# Binder edits against an Enterobacteriaceae minor fimbrial subunit

The target is a minor fimbrial subunit from Enterobacteriaceae.

Target sequence: MLKPSLKIAFCLALFSAAVQADPLISVTGNVVASPCTVDTNTVNKTVDLGSLQRLDLQNAGEGGDWHDFELLLTNCPLGTVTVKAQLSGTPAPGDATAWQNSGSSGNMALRITSRDHLTIIAPGSSLTSNVNTSNRTASFLLSAKMFTPQGNAVAGTFQSVMNVDFTWQ

Starting binder sequence: EDPYYLLLKAIKEINEKARKKGLGQAGIAFIEAGNSYEIKDVEVEFLSETEDSITFRLRIRFKKEQ

All structures and binding outcomes here are computed predictions, not measurements.

## The loops flanking strand 1, and strand 3

Q: The starting binder is the first baseline. What does L23V do in the loop before strand 1?

A: The design ranks lower. L23 rests against target V32, and the shorter, branched valine may not reach as well. The model cannot place this variant reliably, so its contacts are unknown.

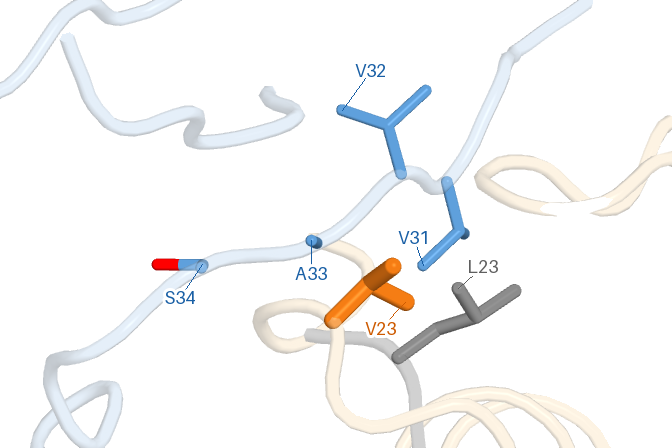
L23V overlaid on the baseline pose, with the old side chain gray, the new one orange, and target V31, V32, A33 and S34 blue. Dashes in these pictures mark polar contacts in a single prediction; some don't hold up in repeat predictions, and the text doesn't count them.

Q: How do A33K and Y37Q fare together in the loop after strand 1?

A: The design is less likely to bind, by the model. A33 nestles against target L49 and M146, while Y37 touches target P23. Lysine may be too long and charged for that nonpolar spot, but no dependable complex emerges, and neither edit is tested alone.

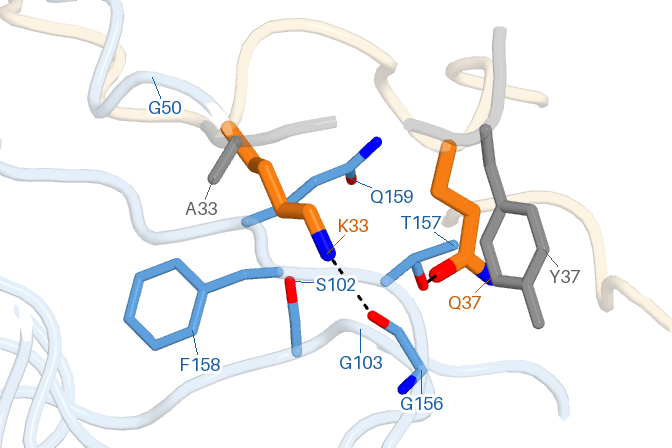
A33K and Y37Q with target G50, G103, T157, F158 and Q159.

Q: What about Y37M in that loop, paired with T55S in strand 3?

A: The design ranks about the same, and the baseline stays. M37 keeps the contact with target P23 and the backbone hydrogen bond to target Q159, and adds packing on target G103, T157 and Q159. S55, which retains a hydroxyl, still hydrogen-bonds to target N30. Extra contacts need not mean a net gain.

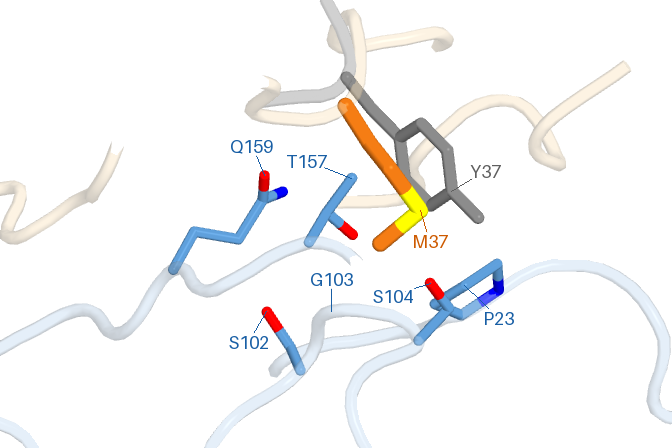
Y37M with target P23, G103, T157 and Q159.

Q: What follows from the loop edit A33T plus R61M in strand 3?

A: The modelled interaction gets weaker. In the baseline, A33 forms a backbone hydrogen bond with target F158, and R61 lies against target L24. Threonine's branch could crowd the site, though the variant's placement is uncertain and R61M may contribute.

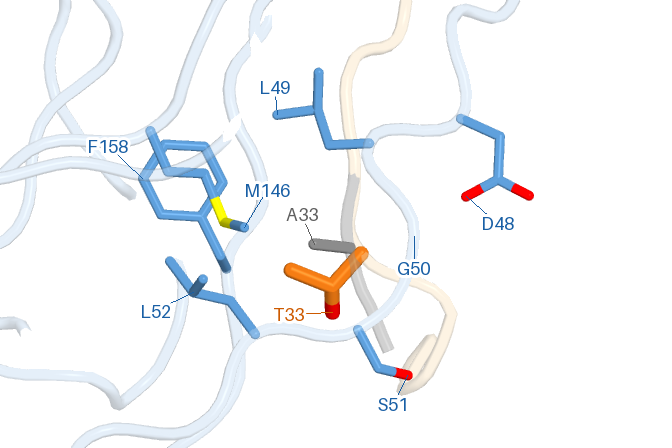
A33T with target L49, G50, M146 and F158.

Q: How does F56V, in strand 3, compare with the baseline?

A: It ranks lower. The F56 ring covers target G29, V31 and N163. No reliable arrangement is predicted for the variant, but valine is probably too small to cover the same surface.

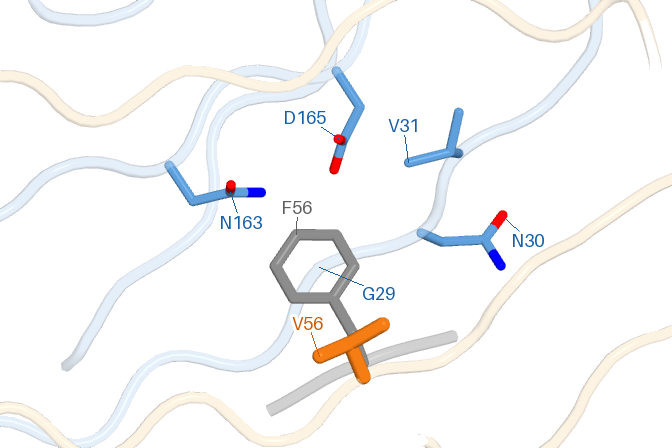
F56V overlaid on the baseline pose, with target G29, V31 and N163.

## Strand 1 and the loop leading into it

Q: What happens with G27P and F30Y, both in strand 1?

A: The modelled interaction is essentially unchanged, and neither edit is kept. Proline, lacking an amide hydrogen, loses glycine's backbone bond to target V164 but packs against target V38, V164 and F166. Y30 keeps the backbone bonds to target K45 and V47 but loses packing on target Q159 and V161. Gains and losses may cancel.

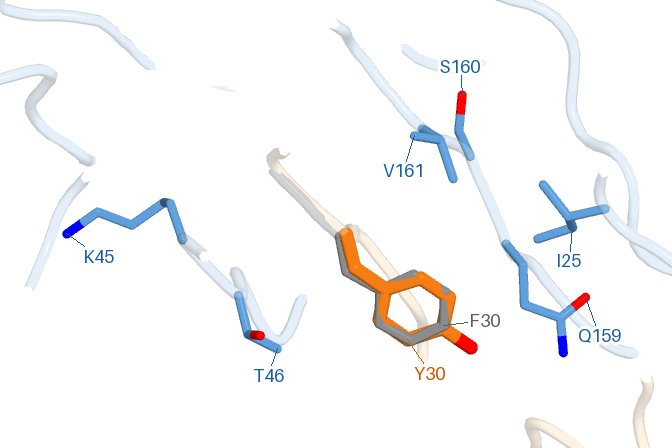
F30Y with target K45, T46, Q159 and V161.

Q: What does A29I do in the middle of strand 1?

A: The design is far more likely to bind, by the model, and becomes the baseline. Like alanine, I29 touches target K45 and M162 and bonds to the M162 backbone, but it also reaches target L71. The larger hydrophobic side chain probably fills space that a methyl group leaves empty. Binder I11 and E32 also gain contacts with target N44 and T46, respectively.

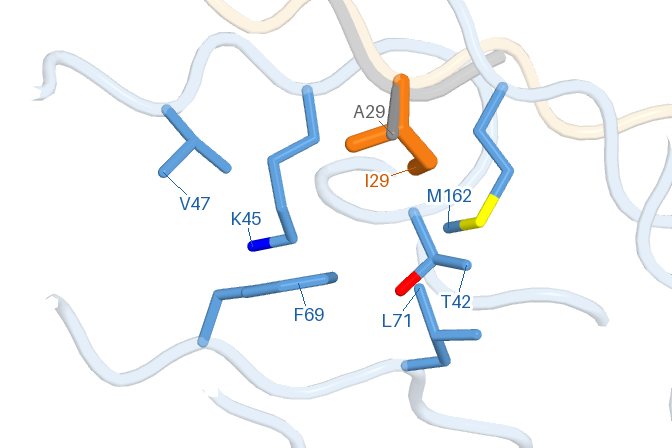
A29I with target K45, F69, L71 and M162.

Q: With I29 in place, how does Q25P fare in the preceding loop?

A: It ranks far lower. Q25 both touches target V38 and hydrogen-bonds to its backbone, whereas proline keeps only the packing. Binder I28 also loses its backbone bond to target V43, suggesting that the rigid ring disturbs the entry into strand 1.

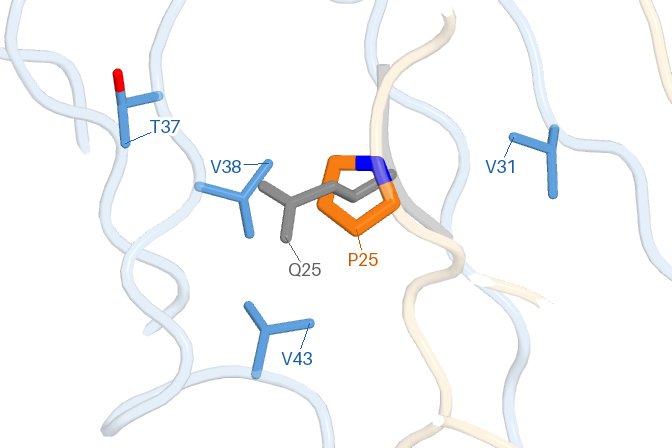
Q25P with target T37, V38 and V43.

Q: What is the effect of I31K, further along strand 1?

A: The modelled interaction gets much weaker. I31 sits among target V47, L49 and L110, all hydrophobic. The model finds no convincing fit for the variant, plausibly because burying a charge among those side chains is costly.

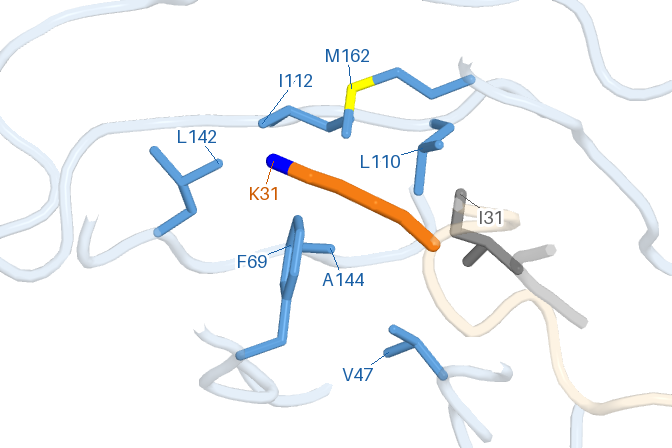
I31K overlaid on the baseline pose, with target V47, F69, L110 and M162.

## Strand 3, the helix and the loops

Q: How does the binder respond to F62R in strand 3?

A: It is far less likely to bind, by the model. F62 lies against target P23, I25 and Q159 and pairs with the P23 backbone. A flexible, charged arginine is probably a poor substitute on this largely nonpolar patch, although its own contacts cannot be assigned.

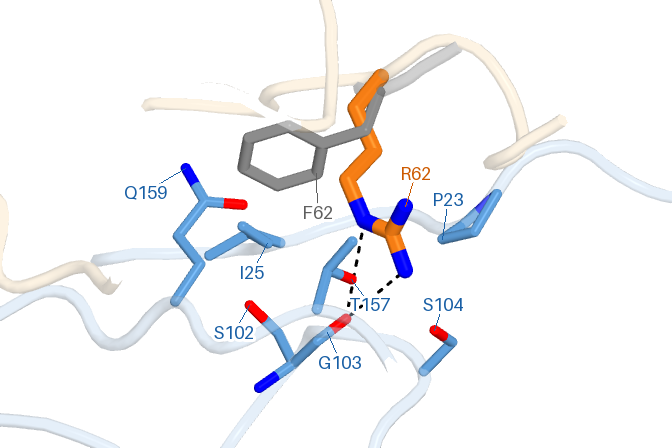
F62R with target P23, I25 and Q159.

Q: What does L8F do in helix 1?

A: The design ranks lower. Leucine and phenylalanine both touch target N44. Elsewhere, binder Y4 gains packing on target T46 while binder Y37 loses packing on target Q159. These shifts do not clearly explain the result.

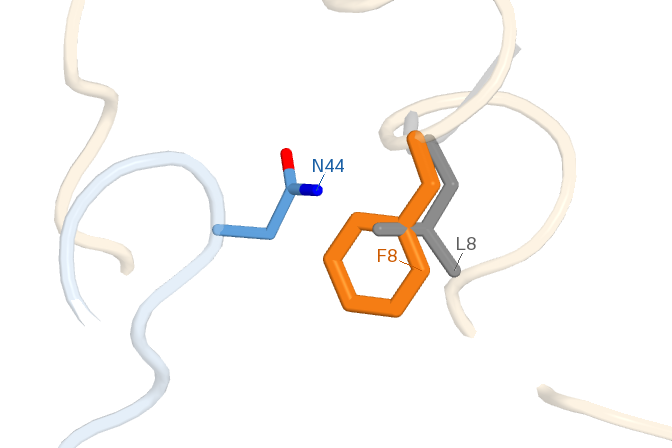
L8F beside target N44.

Q: Back in strand 3, what comes of F56T?

A: The design ranks far lower. T56 keeps the backbone hydrogen bond with target G29 but loses the ring's packing on target G29 and V31. Together with F56V, this suggests that backbone pairing is not enough here and that a small branched residue cannot replace the ring.

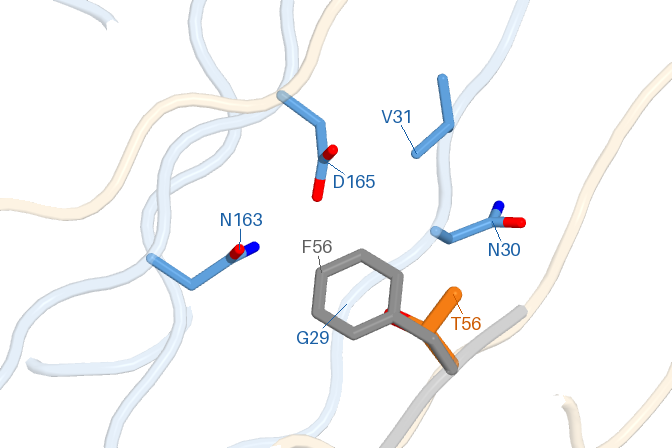
F56T with target G29, N30 and V31.

Q: What about S36D, in the loop after strand 1?

A: The modelled interaction becomes much weaker. S36 has no consistent target contact in this baseline, while D36 touches target T157, and binder E65 loses its hydrogen bond to target S104. The added negative charge may be unfavorable, but the contacts do not account for so large a drop.

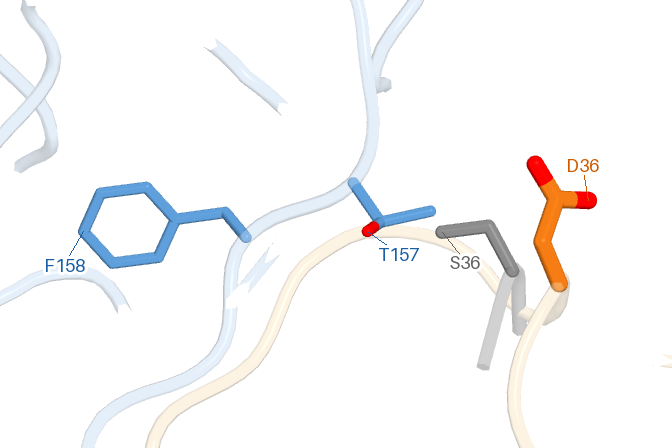
S36D with target T157 and F158.

Q: How do the loop edit Q25L and the strand 3 edit F56Y fare together?

A: By the model, the design is far less likely to bind. Leucine cannot make glutamine's side-chain hydrogen bond to target V38, and tyrosine adds a hydroxyl to the ring that covers target G29 and V31. Either edit could be responsible, and there is no trustworthy structure to inspect.

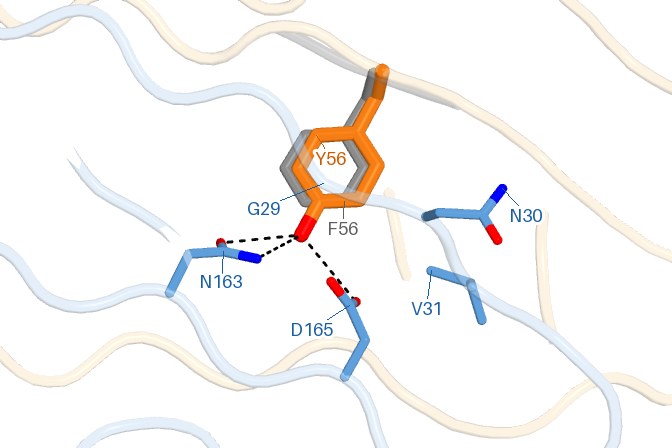
F56Y with target G29, V31, N163 and D165.

Q: What if G24L and A33L place a leucine on each side of strand 1?

A: The design ranks far lower. In the baseline, G24 and A33 make backbone bonds with target V32 and F158, respectively. The variant's position is unresolved, but added bulk may obstruct these close approaches. All three designs that enlarge A33 lose ground, though each carries a second edit.

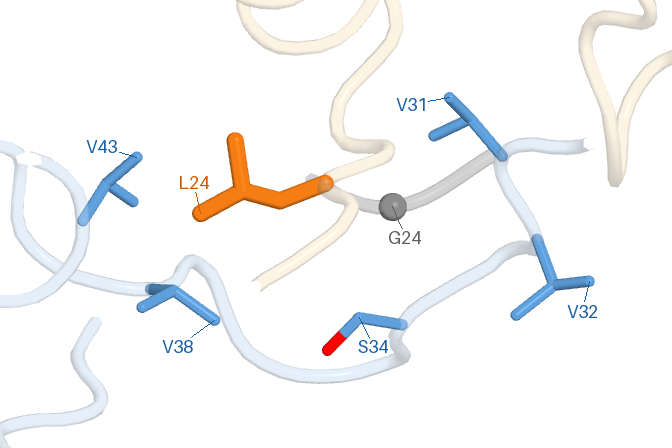
G24L with target V31, V32, S34 and V38.

## Polar edges of the interface

Q: What results from E32K in strand 1 with R57H in strand 3?

A: The modelled interaction gets stronger, and both edits join the baseline. K32 keeps the backbone bonds to target V47 and L49, adds packing on target Q159, and forms a salt bridge with target D48. H57 settles against target S26, which arginine only grazes. Reversing the charge near D48 is a plausible cause, but neither edit is isolated.

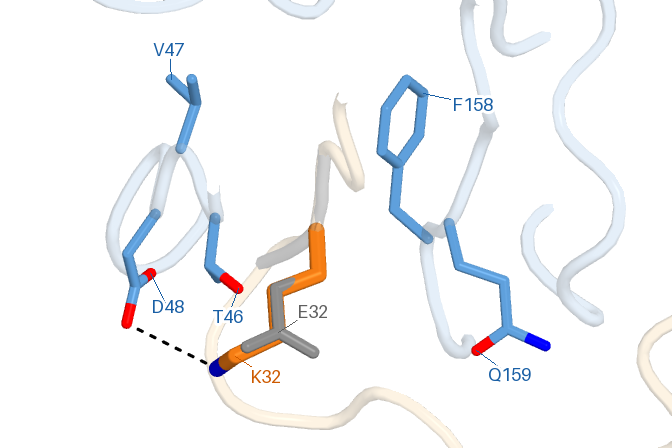
E32K with target T46, V47, D48 and Q159.

Q: What does Y4A do near the binder's N-terminus?

A: The design ranks about the same, and the edit is not kept. Y4 only brushes target T46, and alanine makes no lasting contact. Binder L8 and L23 also lose some packing, but the ring appears to contribute little.

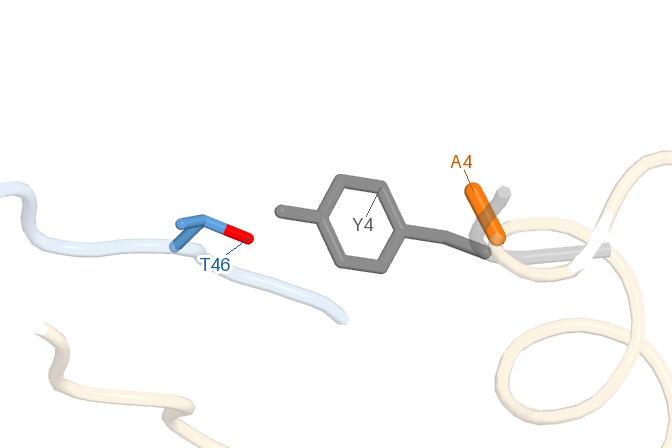
Y4A beside target T46.

Q: How does Y37N fare in the loop after strand 1?

A: The design ranks higher and becomes the baseline. N37 gives up tyrosine's contact with target P23, keeps the backbone bond to target Q159, and adds side-chain hydrogen bonds to target T157 and Q159. Nearby, binder N35 gains bonds to the backbone of target G156 and F158. The short amide may seat the loop through polar bonds that methionine, tried earlier, does not supply.

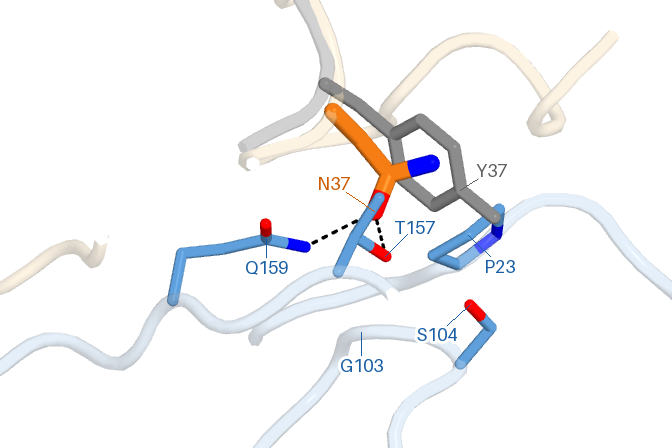
Y37N with target P23, T157 and Q159.

## The whole interface

The best design overall carries A29I, E32K, Y37N and R57H. It ranks far higher than the starting binder, and its interface is predicted with confidence.

Final binder sequence: EDPYYLLLKAIKEINEKARKKGLGQAGIIFIKAGNSNEIKDVEVEFLSETEDSITFHLRIRFKKEQ

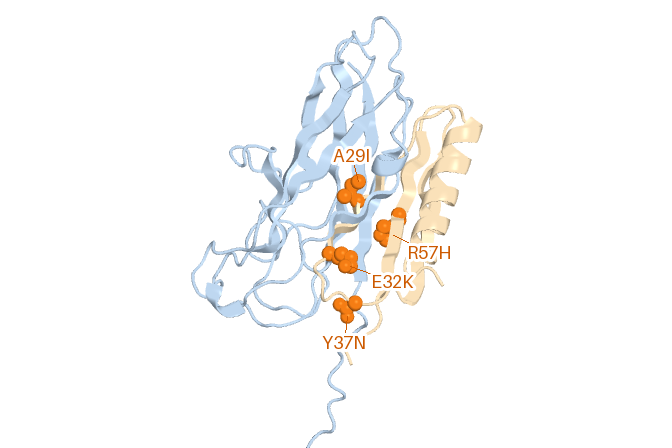
The final complex, with the target pale blue, the binder pale orange, and the side chains changed by A29I, E32K, Y37N and R57H as orange spheres.

The predictions favor a binder whose strand 1 pairs with target backbone on both sides, along V43 to L49 and S160 to V164, while strand 3 pairs along target P23 to V31. On that framework, they favor sizeable hydrophobic side chains: isoleucine at binder positions 29 and 31, phenylalanine at 56 and 62, and leucine over valine at 23.

Around this core, they favor polar side chains with specific partners. Binder Q25 bonds to the target V38 backbone, and binder N37 to target T157 and Q159. Binder K32, facing target D48, is favored in combination with binder H57.

The binder edits to avoid, by the model, are lysine at 31, arginine at 62, aspartate at 36, proline at 25, phenylalanine at 8, and small branched residues at 56. Keeping binder G24 and A33 small also looks prudent, though that evidence comes only from paired edits.